# Designing a minibinder against a Shewanella DUF1285 protein

The target was a DUF1285 domain-containing protein from Shewanella. Its binding site was a hydrophobic patch formed by strands and a neighbouring helix, with polar and charged residues around the rim.

Target sequence: MTQIPDPNTQSANAMSQEGPPEAAAFAAMENMLKPAFCSEQPLFAIDEAGRWHYQGQPLPDKFARLFMGILRPDSGGWALVTPAERVKVTVARTPVVIVDFETAADQLILTCVLGSQYRVDKADISLMEEGVLISLPNLKTGSMSRACFYRYAELLLCDKD

The starting binder had 63 residues in three helices: MDERMFRLLLILIDALREERNSGTISFSREDVRDDLRELLRAMGLPVDEEIIDFYVEYYERYR

This is the structural model for those sequences.
Amino acid sequence: MTQIPDPNTQSANAMSQEGPPEAAAFAAMENMLKPAFCSEQPLFAIDEAGRWHYQGQPLPDKFARLFMGILRPDSGGWALVTPAERVKVTVARTPVVIVDFETAADQLILTCVLGSQYRVDKADISLMEEGVLISLPNLKTGSMSRACFYRYAELLLCDKD
Amino acid sequence: MDERMFRLLLILIDALREERNSGTISFSREDVRDDLRELLRAMGLPVDEEIIDFYVEYYERYR
């Protein structure tokens, strides 16, 4: 039988008393993961282009989009937040990097490098010295790739007509 | 080694649950199984059907 930790979750979760065999297996799994979880090295990273890596290996976009759904600000940085655990994610620039947009009335439809789309108001986009900072749902932040920012700046200039 | 795999799979299951809870999308057992296999293959980890079966059960019990 393998070393089985708790489900790597709630500090209040007192696992594996007299529960079913699955509860015992989850408790054992949590015990097995505990030292690695408290370890120093972050398992996940989001690079300057907004692409995800797991232990240095590129994560397929399908899974990156799924993991983005549980990403939240945590202690001045970013973490995947589940009932079971908070897993640190190192973010090089912003979690979301926008690579394309379309205008739709007084809003923009932004497309990130992972293929997800966000509908935002103009007020959600703040001009910065070197690009933009975008306020997104669930307290996420976004930026634009350089090419996308250039296109956006041109849009702003053309609106002065 | 095994720690790396177990933690990754647990996070995937929790992410799939969040997606289910936030939308109208329902994942069949086979959908979850296919995602677990795909992630393991993509990360160069062993595709162990017994471990996959365990995580499919884990997904279903935390509704």
């Amino acid at each position: 039988m393998t070393q089985i930790p708790d489900p790597n979750t709630q500090s209040a979760n007192a696992m594996s008393q007299e529960g079913p065999p699955e509860a015992a297996a989850f408790a054992a799994m949590e015990n097995m993961l505990k030292p690695a979880f408290c370890s120093e090295q972050p398992l996940f990273a989001i690079d300057e282009a907004g692409r995800w890596h797991y232990q240095g290996q590129p994560l397929p976009d399908k899974f990156a989009r799924l993991f983005m759904g549980i990403l939240r600000p945590d202690s001045g940085g970013w973490a995947l937040v589940t009932p079971a655990e908070r897993v640190k994610v190192t973010v090089a620039r912003t979690p979301v990097v926008i690579v394309d947009f379309e205008t739709a009335a007084d809003q923009l439809i932004l497309t990130c490098v992972l293929g997800s789309q966000y509908r935002v108001d103009k007020a959600d986009i703040s001009l910065m010295e070197e690009g933009v900072l975008i306020s997104l749902p669930n307290l996420k932040t976004g930026s634009m790739s350089r090419a996308c920012f250039y296109r956006y700046a041109e849009l702003l200039l053309c609106d002065k007509d | 080694m095994d720690e790396r795999m177990f933690r990754l799979l647990l996070i995937l299951i929790d992410a799939l649950r969040e997606e289910r809870n936030s939308g109208t999308i329902s994942f069949s057992r086979e959908d979850v199984r296919d995602d677990l296999r795909e992630l393991l293959r993509a990360m160069g980890l062993p595709v162990d059907e017994e471990i996959i079966d365990f995580y499919v059960e884990y997904y279903e019990r935390y509704r």

All structures and binding effects here were computed, and none was tested experimentally.

At the start, binder helix 1 laid L8, I11 and L12 across target F44, Y54, F63 and F67, while helix 2 sat by target K62 and F63. Each trial applied a few swaps to the template, meaning the best design so far.

## Helix 1 and its neighbouring helices

Trial 1 combined R to H at position 4, I to Y at position 11 and E to S at position 38. The change was predicted to hurt binding badly. The binder adopted a different pose, with Y11 against target T82 and P83 instead of F44, F67 and V87. Binder H4 left target Y54 and Q55 for C38 and E85, and S38 lost the salt bridge to target K62. Tyrosine may have been too bulky for the patch, though any of the swaps could have contributed.

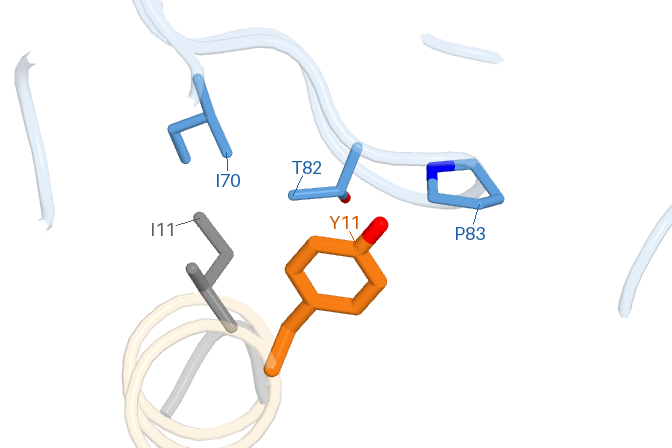
I to Y at position 11, with the old binder overlaid on the new pose, the old side chain gray, the new one orange and target I70, T82 and P83 blue. Here and below, any dashes link polar atoms that lie close in one sampled model; the description keeps to bonds found in a majority of the models.

Trial 2 made L to H at position 10, A to S at position 15 and M to Q at position 43. With these applied, predicted binding went up, and the variant became the template. Binder H10, like the leucine, only grazed the target, and S15 kept alanine's contacts with target L66 and F67. Binder Q43 stayed on target Y54 but left L59. Polar side chains may have suited these partly exposed spots, but the contacts did not explain the gain.

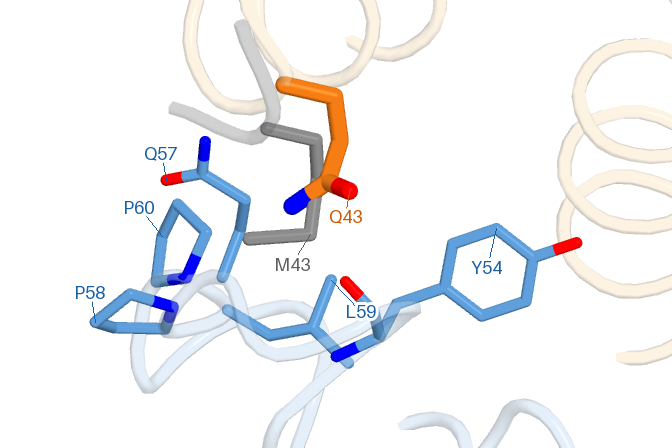
M to Q at position 43, beside target Y54, Q57 and L59.

Trial 3 paired F to M at position 6 with Y to F at position 55, a predicted loss for binding. Binder F6 had rested against target M29 and M32, whereas M6 only brushed M29. Binder F55 picked up a contact with M29, which perhaps failed to make up for the missing ring at position 6.

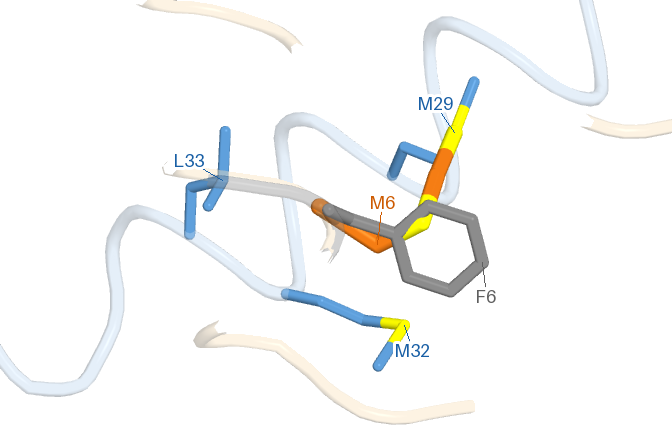
F to M at position 6, with target M29, M32 and L33.

Trial 4 introduced E to P at position 38 and E to K at position 60. Against the template, these sharply lowered predicted affinity, and the binder could no longer be placed reliably. Binder E38 had lain against target F63 and formed a salt bridge with K62, while E60 had hardly reached the target. Proline removes that charge and tends to break helices, making it the likelier cause.

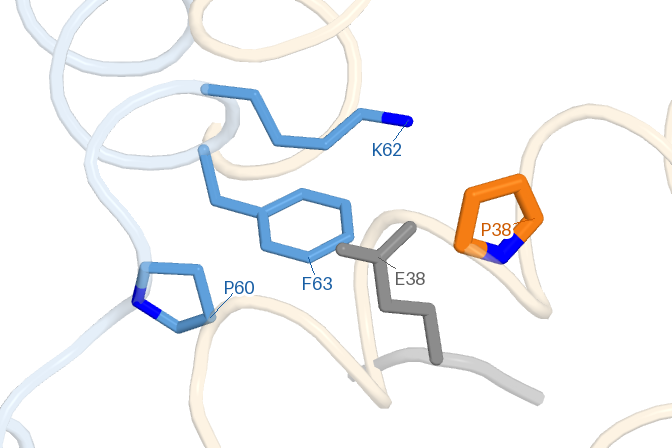
E to P at position 38, overlaid on the earlier pose near target P60, K62 and F63.

## Around target Y54, T82 and E85

Trial 5 made R to D at position 4 and D to V at position 14. According to the prediction, this variant bound better than the template, and it was carried forward. Binder D4 kept the hydrogen bonds to target Y54 and Q55. Binder D14 had hydrogen-bonded to target T82 but sat near the like charge of E85, whereas V14 nestled against I70, T82 and P83. In the shifted pose, binder R7 formed a salt bridge with target E85, and S15 hydrogen-bonded to the backbone of target L66. Trading repulsion for hydrophobic contact plausibly helped, although neither swap was tried alone.

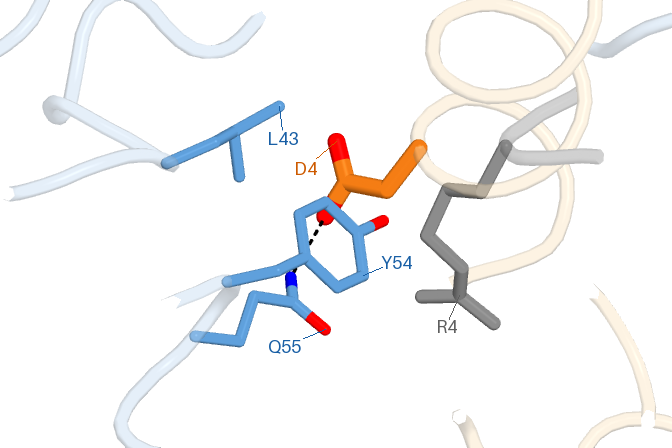
R to D at position 4, with target L43, Y54 and Q55.

Trial 6 combined I to Y at position 11 with Y to V at position 62. The change hurt modelled binding severely. Binder Y11 still reached target F44, F67 and V87, but lost L80 and hydrogen-bonded to E85, which lost its salt bridge with binder R7. Position 62 had no lasting target contact either way, so suspicion again fell on the large ring at position 11.

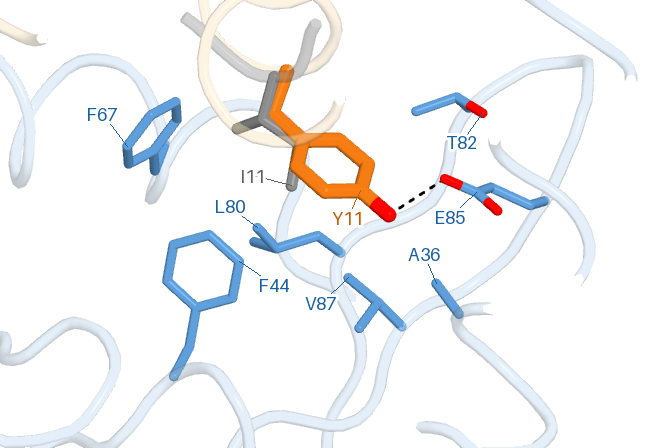
I to Y at position 11, among target F44, F67, L80, E85 and V87.

Trial 7 applied Q to R at position 43 and Y to W at position 58, and predicted binding went down. Binder R43 added hydrogen bonds to target Q55 and Q57, and W58 reached target F26 and M29. However, the pose moved and binder I11 came off target V87. The new peripheral contacts may have come at the expense of helix 1's fit.

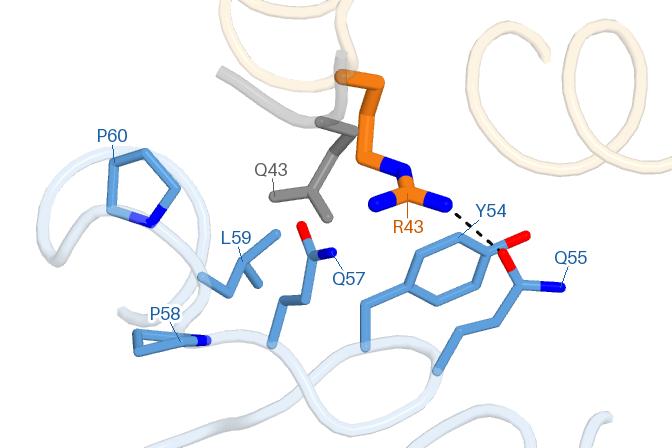
Q to R at position 43, near target Y54, Q55 and Q57.

## The hydrophobic patch and its rim at target K62

Trial 8 made D to E at position 35 and R to N at position 61, which was roughly binding-neutral in the model. The longer acid kept the salt bridge to target K62, and position 61 stayed clear of the interface, so the chemistry there changed little.

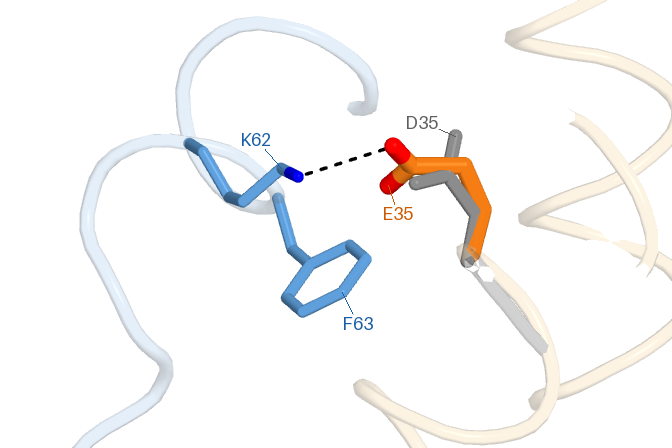
D to E at position 35 by target K62 and F63, with the old binder overlaid on the new pose.

Trial 9 brought L to M at position 16, R to V at position 17 and D to N at position 35. Predicted affinity stayed near the template's baseline. Binder N35 replaced the salt bridge to target K62 with a hydrogen bond and also met F63, suggesting that its charge was dispensable. Binder M16 touched target L66 more lightly than leucine had, and position 17 remained out of contact.

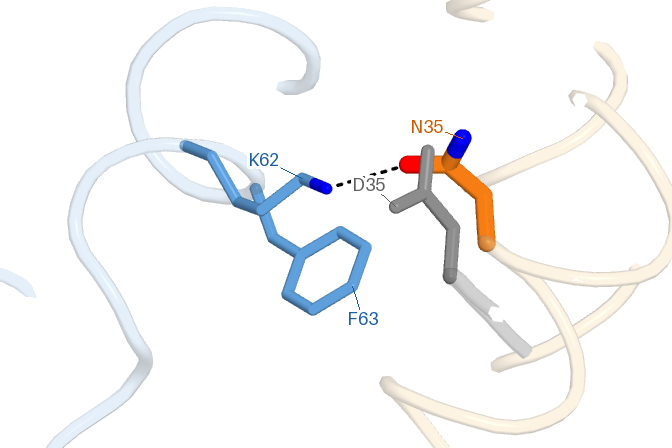
D to N at position 35, with target K62 and F63.

Trial 10 combined E to I at position 3, I to W at position 11 and F to D at position 54. The variant was predicted to bind far worse than the template. Binder W11 lost target F67 and L80 and reached L43 and Y54 instead, consistent with a large aromatic fitting poorly. Binder D54 also gave up a contact with target I4, while I3 gained target L33, so the tryptophan could not be singled out.

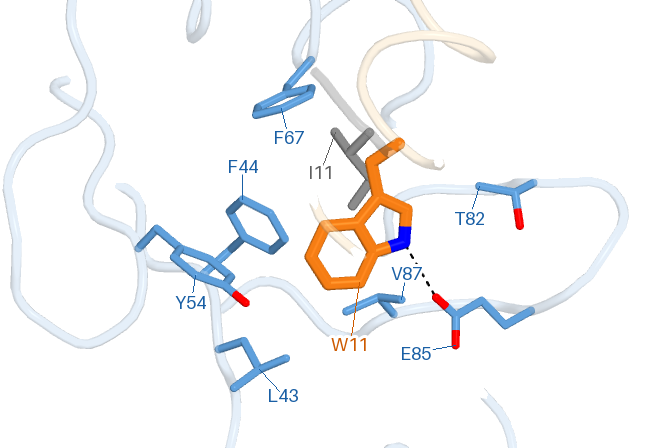
I to W at position 11, among target L43, F44, Y54, F67 and E85.

Trial 11 made D to M at position 4, L to M at position 8 and L to V at position 12. The change greatly hurt computed binding. Binder M4 lost the hydrogen bonds to target Y54 and Q55, and M8 lost target F67, although V12 still touched F63 and F67. Binder S15 also lost its bond to target L66. Reshaping both central leucines may have unseated the helix.

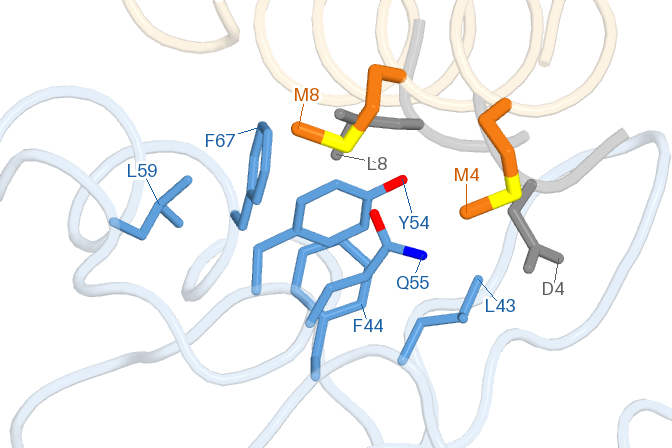
L to M at position 8 and D to M at position 4, with target F44, Y54, Q55 and F67.

Trial 12 applied L to K at position 39 and Q to Y at position 43, and predicted binding fell steeply. No reliable pose emerged. Binder L39 had covered target F63, and Q43 had leaned on target Y54. Burying lysine's charge against a hydrophobic surface was a plausible cause, though tyrosine's bulk could also have mattered.

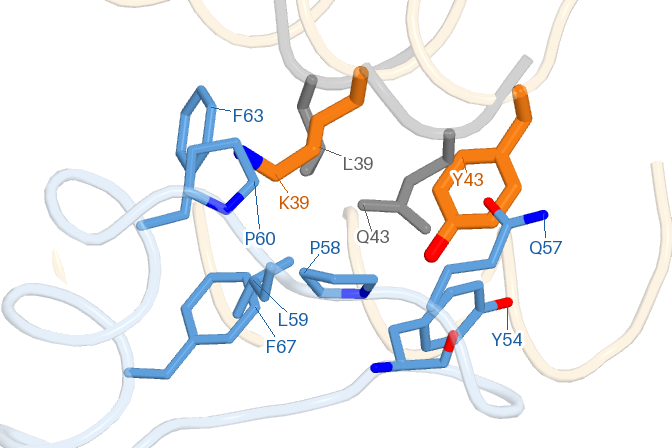
Q to Y at position 43 and L to K at position 39, overlaid on the earlier pose by target Y54, F63 and F67.

Trial 13 tested M to I at position 5, R to Y at position 17 and D to Q at position 35, together about neutral for predicted binding. Binder Q35 only skimmed target K62, again suggesting that this salt bridge was optional. Position 5 still just brushed target Y54, and position 17 made no stable contact.

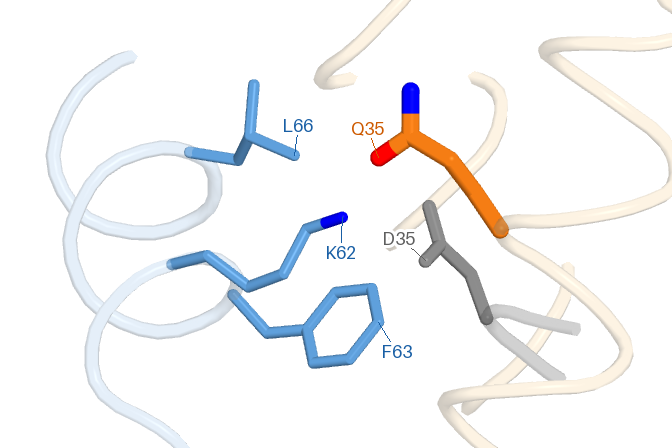
D to Q at position 35, near target K62, F63 and L66.

Trial 14 paired Q to T at position 43 with Y to H at position 62, keeping modelled affinity about level with the template. The smaller polar T43 still reached target Y54, and binder H62 stayed off the target. As the pose shifted, target F67 lost binder L8 but gained L39, possibly an even trade.

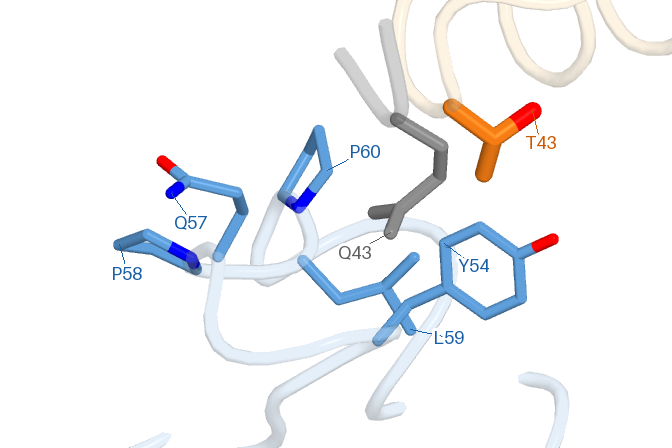
Q to T at position 43, beside target Y54, Q57 and L59.

## Helix 1 along target L66 and I70

Trial 15 made L to A at position 16 and R to E at position 17. According to the prediction, this variant bound far worse than the template. Binder A16 scarcely reached target L66, and S15 lost its hydrogen bond to that residue's backbone. Methionine's light contact had been tolerated, so position 16 may have needed bulk to support the binder's shape. Position 17 had accepted valine and tyrosine, but a charge reversal there could also have contributed.

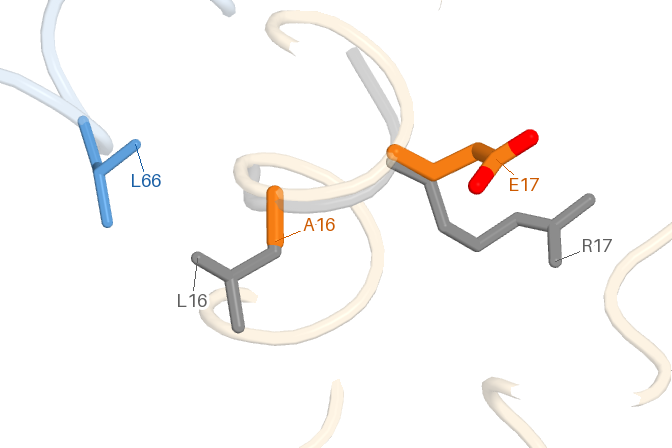
L to A at position 16 and R to E at position 17 near target L66, with the old binder overlaid on the new pose.

Trial 16 combined D to V at position 2, I to L at position 11 and E to N at position 18. The change was essentially neutral for predicted binding. Unlike the aromatics, binder L11 kept isoleucine's contacts with target F44, F67, L80 and V87. Binder N18 stayed on target I70 and added a hydrogen bond to the G69 backbone, while position 2 remained uninvolved. Binder R7 lost its salt bridge to target E85 but hydrogen-bonded to Y54.

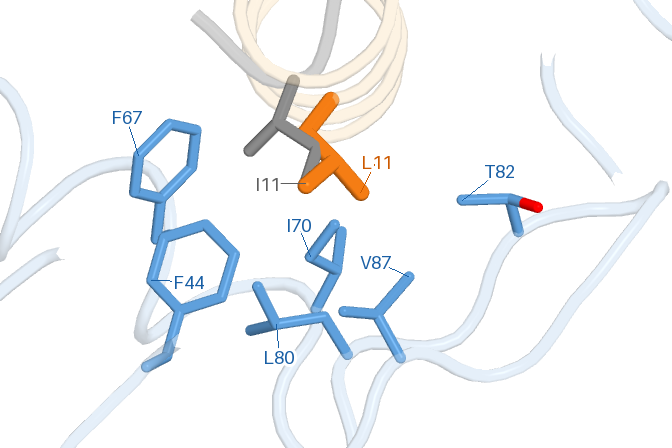
I to L at position 11, among target F44, F67, L80 and V87.

Trial 17 applied E to D at position 3, S to P at position 15 and E to D at position 18, and predicted binding dropped sharply. Binder P15 lost both the hydrogen bond to target L66 and the contact with F67. The shorter D18 hardly reached target I70, and position 3 lost its faint touch on target F37. Proline probably distorted the main binding helix, though its effect was not isolated.

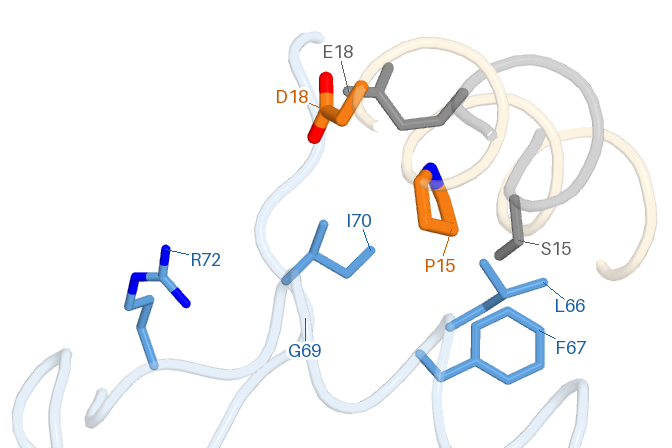
S to P at position 15 and E to D at position 18, with target L66, F67 and I70.

## The whole interface

The best design came from trial 5 and was predicted to bind far better than the start. It carried R to D at position 4, L to H at position 10, D to V at position 14, A to S at position 15 and M to Q at position 43.

Final sequence: MDEDMFRLLHILIVSLREERNSGTISFSREDVRDDLRELLRAQGLPVDEEIIDFYVEYYERYR

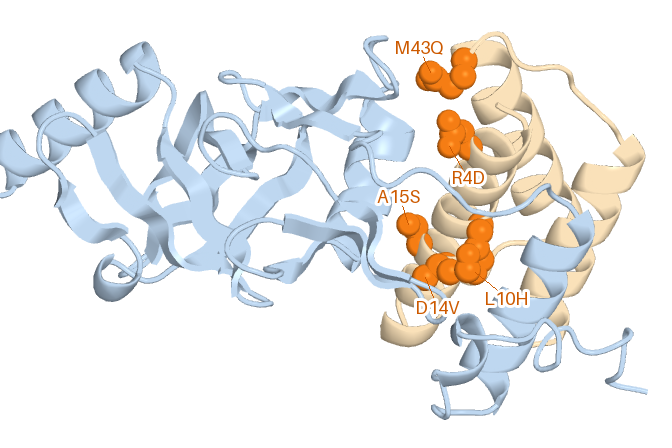
The final complex, with the target pale blue, the binder pale orange and the side chains that differ from the start shown as orange spheres.

Because swaps always came in groups, the preferences at single positions remained inferences. The predictions favored an aliphatic stripe on binder helix 1, with leucines at 8 and 12 and isoleucine or leucine at 11, covering the patch around target F44 and F67. They also favored valine at 14 against target I70, T82 and P83, a small residue such as serine at 15, and a sizeable hydrophobic one at 16 beside target L66. On helix 2, they favored keeping binder L39 on target F63 and E38 paired with target K62.

At the rim, the predictions favored a hydrogen-bonding residue such as aspartate at binder position 4 and a neutral polar one at 43, while 35 accepted acids and amides alike. They disfavored designs with large aromatics at 11, an acid at 14 near target E85, alanine at 16, lysine at 39, or proline within either binding helix.